# Designing a nanobody against a halobacterial methylase

The target is a methylase involved in ubiquinone/menaquinone biosynthesis in Halobacteria, or possibly one domain of it.

Target sequence: MAEITAAEAYDRWFDNNKPLFDSEAQAIEAQLPETWTEGVEIGCGTGKFSERLGISRGVEPSEPMAQLAEDRGISVEQGTAEDLPLPADAVDLAALLGVVGYVADLADVFSELARVVSPGGHAVVAFLQADGAFADLYDTAANNGGYPDTLEWGDPYPLEMAKKATWRDVETVLSGLRAVGFTDMTTTQTLTQPIAEAIHTTEAPSTGHDEGSWIVVRAVRE

Starting nanobody: QLQLVESGGGLVQAGGSLRLSCTASGFTYYMGWFRQGPGKEREFVASIDRSGSGIYYADSVKGRFTISRDNAKNTLYLQMNSLKSEDTAVYYCAAEQNGFFFSPRAANLYDYWGKGTRVTVSS

Co-folded model of the target and the binder:
């Protein structure tokens, strides 16, 4: 059987959408602490963000995804965000980047973040917010079975992935982190431009969360 | 298009055992078991990837249930031991073909579902 690797297609999507990737990565970078001793990306996928941001450890349930991340030099453990293969207080930075919409139980995920991040350490959570322009586009495209031709998007986000997302609003994320003991939360945002421009032009991040589709929360474990 | 057919459900006394099977009509990467008890939401039970290295269980079944698969037969198994009344549910087989997994516990990640097999645990 010929195997078309979905992991390779997913990985290539970032290369074909570099303005979006760069916008998203810059917003995350703005919320990272200046230094960390032990950092992990939870749900690291193929390791695109980790490679760009200098995070050396990952947790990823998909073996094909994890293999691509390891090829990038990221040390990956197989596991889920709801039951991390890490001891308590194991890291001083945990990053959850682009996976909020895909996890089964966000409360369990945040409980695991609180368990593995040492006191004074950071969680960085990046996601497409509900009712933002990109979440609306993806929901509409999933319902219609395609993206508008007028958008002229050469390699659009895969419909298969768009169909699987449950987009969450910012207050759900902030409240969930607070409930498990994270404090001192700040937000940055990007992807505030019209979608037709955002897919072709890198946008620098700004403070807040009331305009952009991509939101990054930085929180401190108390 | 991919078809999943469960079997092995039935009535069993508490403390007893059952083995569920699910036959897939083609290639799968992730397979999993979910269940829905009376008046309850559907919940994750267990999942296994094609290599057999990625195995995950709900806390409520750890140590009592064992998931396994036979790729030559395209068949998924769930060995259920030490059954309790709270295990009473319809058990659903689920599958995903691409290995696109952010959370194997998330039901909406699975593209294909069986019709379910009923398990009743009597006290």
């Amino acid at each position: 059987m010929a195997e078309i690797t979905a992991a390779e297609a997913y990985d290539r999507w970032f290369d074909n959408n570099k303005p979006l990737f760069d916008s998203e990565a810059q917003a995350i970078e703005a919320q990272l602490p200046e230094t960390w001793t032990e950092g992990v990306e939870i749900g690291c996928g193929t390791g695109k963000f980790s490679e760009r941001l200098g995070i050396s450890r990952g947790v990823e349930p998909s073996e094909p995804m994890a293999q691509l991340a390891e090829d990038r030099g990221i040390s990956v453990e197989q596991g889920t965000a709801e039951d991390l293969p890490l001891p308590a207080d194991a890291v001083d930075l945990a990053a959850l980047l682009g996976v909020v919409g895909y996890v089964a139980d966000l409360a369990d995920v945040f409980s695991e973040l609180a368990r593995v991040v040492s006191p004074g350490g950071h969680a960085v959570v990046a996601f497409l917010q509900a009712d933002g322009a990109f979440a609306d586009l993806y929901d509409t495209a999933a319902n219609n079975g395609g993206y508008p031709d007028t958008l002229e998007w050469g390699d659009p986000y895969p419909l298969e992935m768009a169909k699987k997302a449950t987009w969450r609003d910012v207050e759900t994320v902030l409240s969930g982190l607070r409930a498990v003991g994270f404090t001192d939360m700040t937000t940055t945002q990007t992807l505030t431009q019209p979608i037709a421009e955002a897919i072709h032009t890198t946008e620098a991040p700004s403070t807040g969360h009331d305009e952009g589709s991509w939101i990054v929360v930085r929180a401190v474990r108390e | 298009q991919l078809q999943l057919v469960e079997s092995g459900g039935g009535l069993v006394q508490a403390g007893g055992s059952l083995r569920l099977s699910c036959t897939a009509s083609g290639f799968t990467y992730y397979m999993g078991w979910f269940r829905q008890g009376p008046g309850k939401e559907r919940e994750f039970v267990a999942s296994i990837d094609r290599s057999g290295s990625g195995i995950y269980y709900a806390d409520s079944v750890k140590g009592r249930f064992t998931i396994s698969r036979d790729n030559a037969k395209n068949t998924l198994y769930l060995q259920m031991n030490s059954l309790k009344s709270e295990d009473t549910a319809v058990y659903y087989c689920a599958a995903e073909q691409n290995g696109f997994f952010f959370s194997p516990r998330a039901a909406n990640l699975y593209d294909y579902w069986g019709k379910g097999t009923r398990v009743t645990v009597s006290s």

The site combines helices, loops and a little strand. Target Ala6, Tyr10, Met65, Tyr102 and Met161 offer nonpolar surface, while Glu63, Glu82, Asp83, Glu160 and Lys164 supply charge. Numbering runs sequentially along each chain, without an antibody scheme, and every swap is made in the nanobody.

All structures and outcomes here come from computation, not from experiment.

## 1. What follows from tyrosine 56 to threonine, asparagine 98 to leucine and proline 104 to glutamine?

Predicted binding is greatly reduced. In the starting design, Tyr56 and Pro104 both rest against target Pro61 and Thr80, and Asn98 meets target Ala6. The variant cannot be placed reliably on the target. Removing two rings from one patch may be responsible, but no swap is isolated. The starting design remains the current lead.

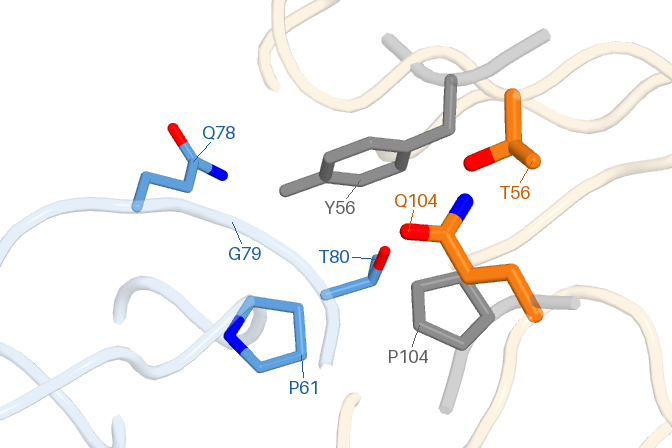
Tyrosine 56 to threonine and proline 104 to glutamine, old side chains gray and new ones orange, with target Pro61 and Thr80 in blue. Each close-up shows one of several predicted models, with close polar atoms joined by dashes; the discussion ignores those that don't recur across predictions.

## 2. How do asparagine 98 to aspartate and asparagine 108 to arginine fare?

The pair makes a better predicted binder and is carried forward. Asn108 hydrogen-bonds to the backbone of target Lys164. The longer arginine keeps that bond, lies along target Lys164 and Ala165, and adds bonds to the Ala165 backbone and Thr166. Asp98 only grazes target Ala6, and binder Glu96 loses its salt bridge to Lys164. Arginine's reach is a plausible source of the gain, though neither swap is tested alone.

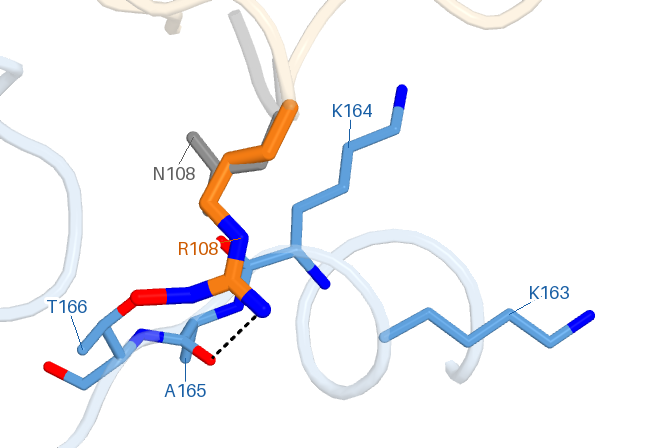
Asparagine 108 to arginine, beside target Lys164, Ala165 and Thr166.

## 3. What about glutamate 96 to aspartate, phenylalanine 100 to leucine and arginine 105 to tyrosine?

Predicted binding improves, and all three join the current lead. Leu100 covers target Ala6, Tyr10, Met65 and Met161 as phenylalanine does, and its backbone gains a hydrogen bond to target Lys164. Tyr105 stays against target Thr80 and Glu82, giving up arginine's bond to Thr80 and salt bridge to Asp83. Either acid at 96 makes little contact. Binder Arg108 also shifts its backbone partners, so the credit cannot be assigned.

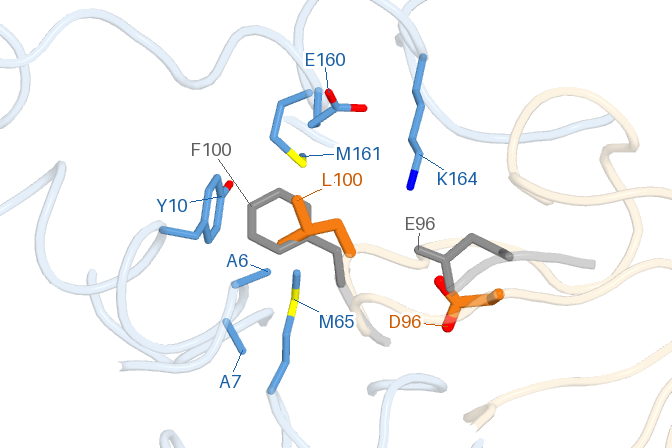
Phenylalanine 100 to leucine and glutamate 96 to aspartate, with target Tyr10, Met161 and Lys164.

## 4. What does leucine 100 to glycine do?

It gives a poorer predicted binder, so leucine stays. Glycine's backbone bonds to target Ser62, but no side chain remains to cover target Ala6, Tyr10, Met65 and Met161. Binder Phe102 also loses contact with target Tyr102 and Met161. The lost nonpolar packing probably outweighs the new bond.

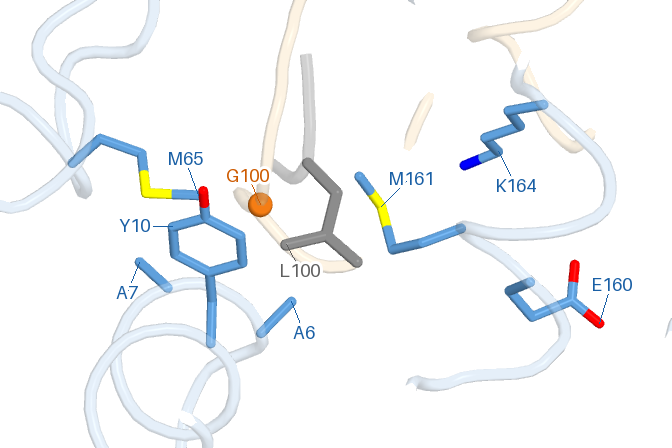
Leucine 100 to glycine, among target Ala6, Tyr10, Met65 and Met161.

## 5. How does aspartate 98 to alanine compare?

Predicted binding is reduced, and aspartate is retained. In the current lead, Asp98 sits against target Ala6 and near the like charge of target Glu160. Alanine removes that repulsion, and binder Asp96 gains a salt bridge to target Lys164, yet Ala98 scarcely reaches Ala6. That packing may matter more than the charges suggest.

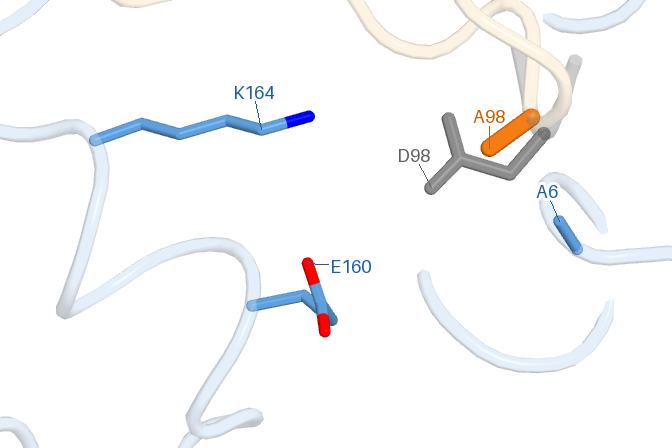
Aspartate 98 to alanine, near target Ala6, Glu160 and Lys164.

## 6. What comes of leucine 109 to alanine?

This is a better predicted binder and becomes the current lead. Leu109 presses against target Tyr102 and Lys164, whereas alanine just brushes Lys164. Neighbouring binder Arg108 trades bonds to the backbones of target Gly101, Val103 and Lys164 for one to Ala165. A smaller side chain may let the loop settle more comfortably, but the contacts alone do not explain the gain.

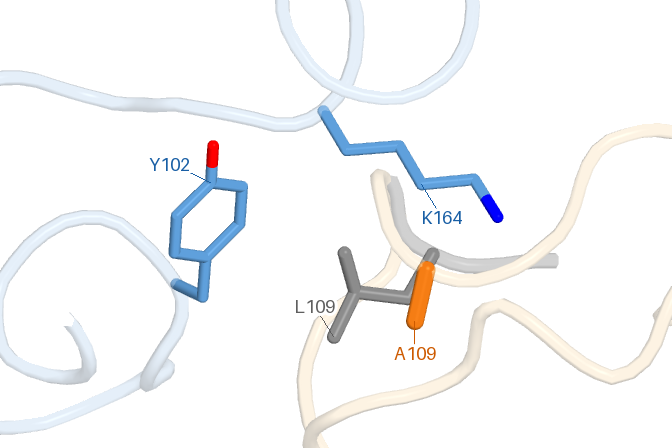
Leucine 109 to alanine, beside target Tyr102 and Lys164.

## 7. What happens with leucine 100 to phenylalanine, tyrosine 105 to leucine and arginine 108 to glutamine?

Predicted binding falls sharply, and none is kept. Phe100 and Leu105 preserve the packing at their positions. Gln108 still touches target Lys164 but lacks arginine's bond to the Ala165 backbone. Binder Asp98 loses a salt bridge it now makes to Lys164, and binder Tyr30 loses packing with target Pro61. The missing polar contacts are suspects, without any one swap being singled out.

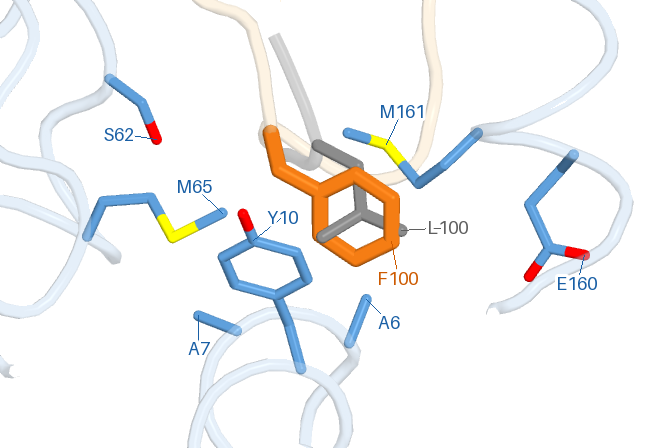
Leucine 100 to phenylalanine, among target Ala6, Tyr10, Met65 and Met161.

## 8. How do serine 53 to threonine, leucine 100 to histidine and alanine 109 to glutamate fare?

Together they make a much poorer predicted binder and are dropped. Thr53 bonds to target Gln78, His100 bonds to the target Ala6 backbone, and Glu109 forms a salt bridge with target Lys164. However, histidine loses leucine's contact with target Tyr10. Polar groups must shed water to enter an interface, and these new bonds may not repay that cost.

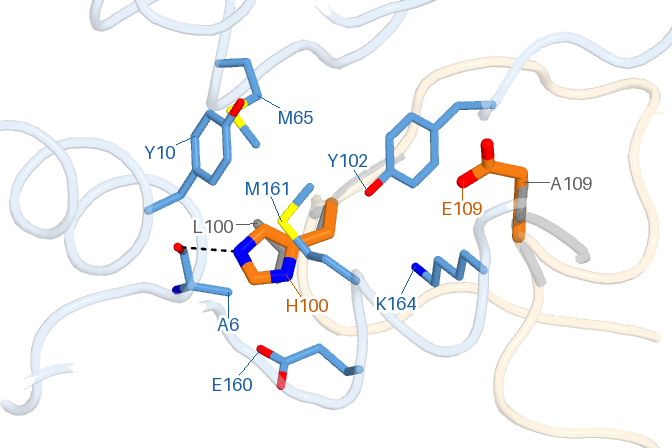
Leucine 100 to histidine and alanine 109 to glutamate, with target Ala6, Tyr10 and Lys164.

## 9. What does leucine 100 to tyrosine do?

It reduces predicted binding, leaving the current lead in place. Tyrosine keeps contact with target Ala6 and Met161 but lies against Pro158 and Glu160 instead of Tyr10. Binder Asp98 comes away from Ala6, and binder Gly99 loses its backbone bond to target Ser62, suggesting that the longer side chain disturbs the loop.

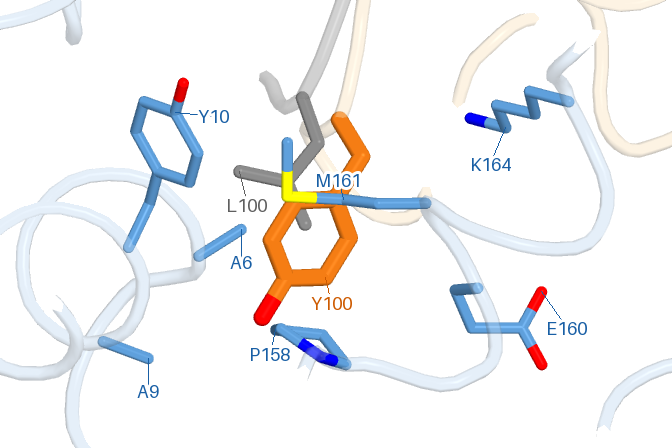
Leucine 100 to tyrosine, with target Tyr10, Pro158, Glu160 and Met161.

## 10. How does leucine 100 to glutamine compare?

The result is a poorer predicted binder, and leucine stays. Glutamine bonds to the target Ala6 backbone and touches target Met65 and Met161, but misses Tyr10. Glycine, histidine and tyrosine miss it too, so nonpolar contact with that ring appears valuable.

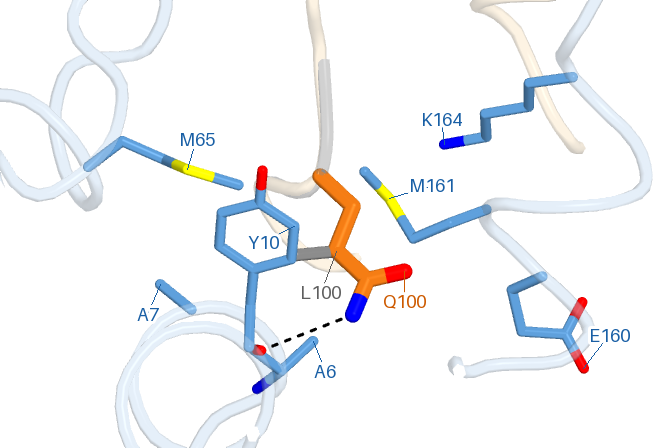
Leucine 100 to glutamine, among target Ala6, Tyr10, Met65 and Met161.

## 11. What comes of serine 53 to threonine?

Predicted binding is essentially unchanged, so serine remains. Ser53 only skims target Glu63 and Gln78. Threonine hydrogen-bonds to Gln78, as does the backbone of binder Gly54, while binder Tyr30 loses its own bond there. The exchange of partners seems to balance out.

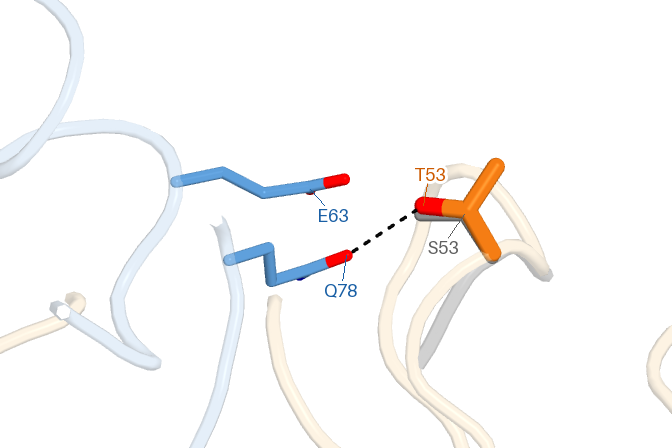
Serine 53 to threonine, near target Glu63 and Gln78.

## 12. What about serine 53 to isoleucine?

Predicted binding holds about level, and the swap is not adopted. Isoleucine hardly reaches target Gln78, and binder Asp49 loses its bond to that residue. With polar and nonpolar side chains faring alike, position 53 looks peripheral.

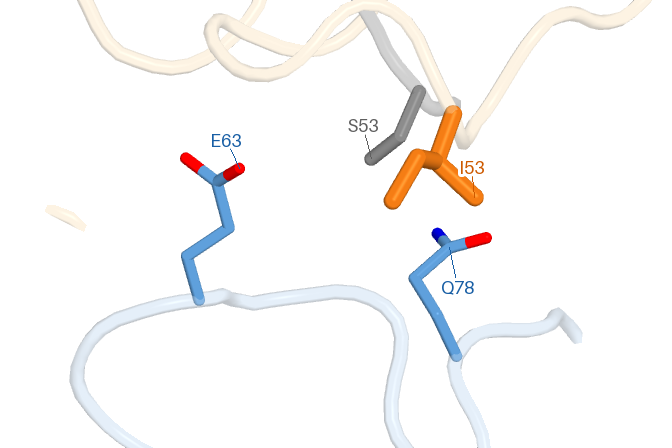
Serine 53 to isoleucine, near target Glu63 and Gln78.

## 13. What does phenylalanine 102 to tyrosine do?

It leaves predicted binding about the same, and phenylalanine is retained. Either ring contacts Met161 and Tyr102 of the target. The added hydroxyl bonds to target Tyr10, while packing with target Met65 is lost, apparently an even trade.

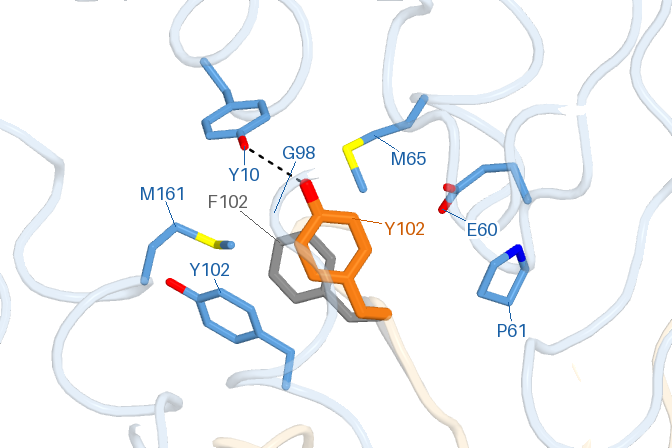
Binder phenylalanine 102 to tyrosine, with target Tyr10, Met65, Tyr102 and Met161.

## 14. How does tyrosine 30 to leucine fare?

Predicted binding is improved, making this the current lead. Tyr30 rests on target Pro61 and bonds to its backbone and to target Gln78, whereas leucine makes no lasting target contact. The benefit seems indirect: binder Phe101 now settles against target Pro61 and Ser62, and binder Phe102 reaches target Gly43. Removing one ring may make room for others to seat more fully.

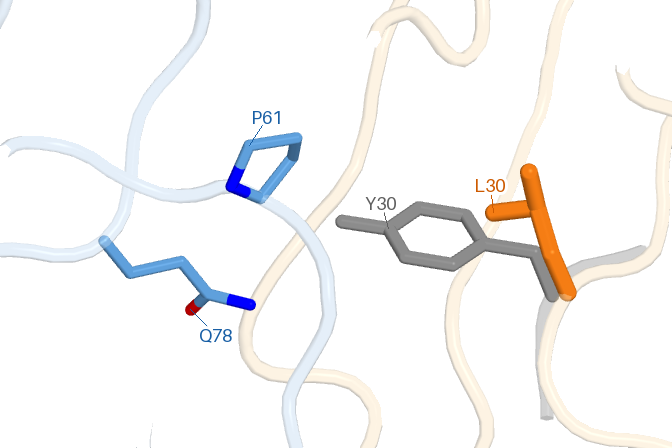
Tyrosine 30 to leucine, with target Pro61 and Gln78.

## 15. What follows from glycine 54 to glutamate and phenylalanine 102 to asparagine?

The variant is a far poorer predicted binder and is set aside. In the current lead, binder Phe102 fills a pocket of target Gly43, Gly45, Glu60, Met65, Val99, Tyr102 and Met161. Small, polar asparagine touches only target Tyr102. Glu54 meets target Gln78 more fully than glycine does. Emptying the pocket is the likelier cause, although the glutamate may contribute.

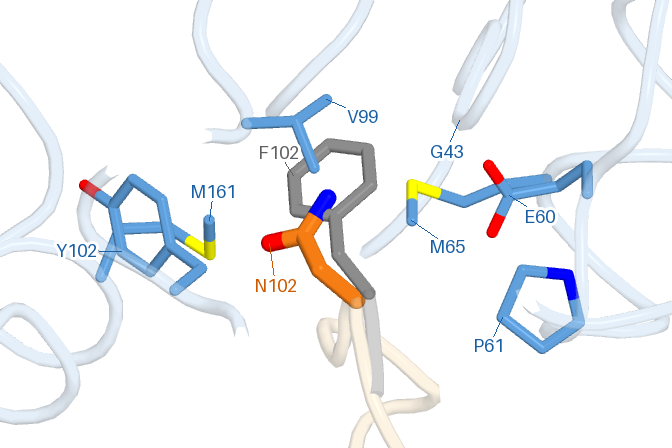
Binder phenylalanine 102 to asparagine, among target Gly43, Met65, Val99, Tyr102 and Met161.

## 16. What happens with arginine 108 to asparagine and alanine 109 to leucine?

Predicted binding is reduced, so the current lead stands. Both swaps restore starting residues. Asn108 bonds to the backbone of target Lys164 instead of Ala165, and Leu109 regains its packing with target Tyr102 and Lys164. Meanwhile binder Phe102 loses target Gly43, Gly45 and Val99, hinting that this end of the loop influences how deeply the ring sits.

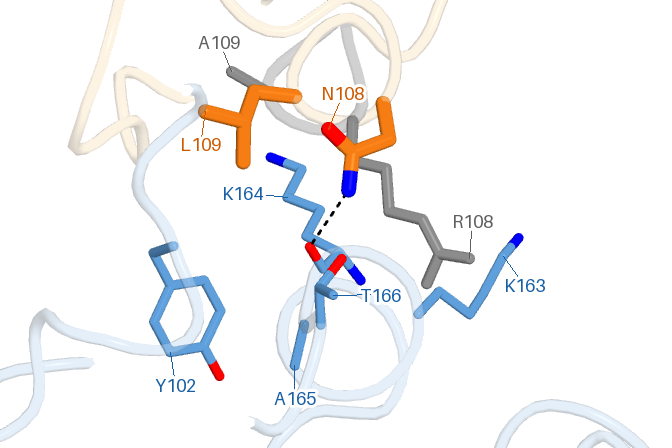
Arginine 108 to asparagine and alanine 109 to leucine, beside target Tyr102, Lys164 and Ala165.

## 17. What comes of arginine 50 to tyrosine?

There is no appreciable change in predicted binding, and arginine stays. Both side chains only graze target Glu63, which may be why the positive charge is dispensable. Elsewhere, binder Asp98 exchanges its salt bridge to target Lys164 for contact with Ala6, and binder Asp96 lies closer to target Glu160.

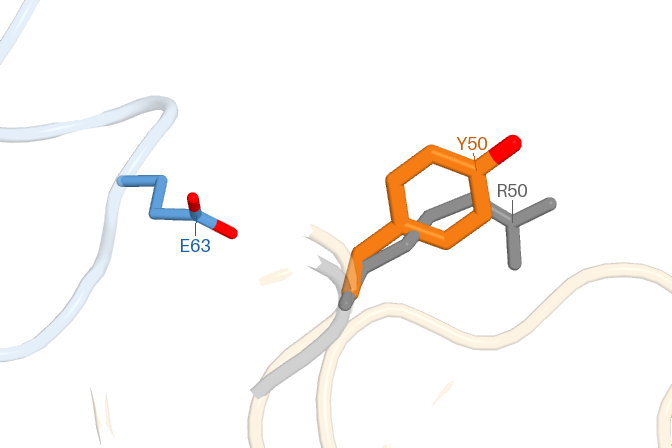
Arginine 50 to tyrosine, near target Glu63.

## The best design

The design from round 14 is the best overall, a far better predicted binder than the start, with a confidently modelled interface. It carries Leu30, Asp96, Asp98, Leu100, Tyr105, Arg108 and Ala109.

Final nanobody: QLQLVESGGGLVQAGGSLRLSCTASGFTYLMGWFRQGPGKEREFVASIDRSGSGIYYADSVKGRFTISRDNAKNTLYLQMNSLKSEDTAVYYCAADQDGLFFSPYAARAYDYWGKGTRVTVSS

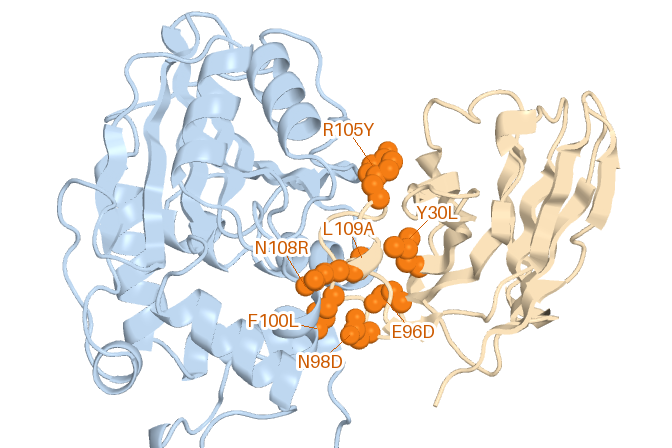
The final complex, with the target pale blue, the nanobody pale orange and side chains that differ from the start as orange spheres.

## What this target wants

The predictions favor a nonpolar core on the nanobody's long third binding loop: leucine at 100 against target Ala6, Tyr10, Met65 and Met161, Phe101 against target Pro61, and an aromatic ring at 102 in the adjoining pocket. Leucine at 30 and alanine at 109 are favored over the bulkier originals, perhaps because they leave that loop room.

Around the core, the favored design pairs Asp96, Asp98 and Asp111 with target Lys164, extends Arg108 to the target Ala165 backbone, and lays Tyr105 on target Thr80 and Glu82. Of these, only Asp98 is tested alone. Binder positions 50 and 53 tolerate the swaps tried singly.

The predictions argue against glycine, tyrosine or other polar side chains at 100, and against alanine at 98. Combined swaps also suggest caution about shortening Arg108 or removing the rings at 56, 102 and 104. At this site, an extra hydrogen bond is seldom predicted to make up for lost nonpolar packing.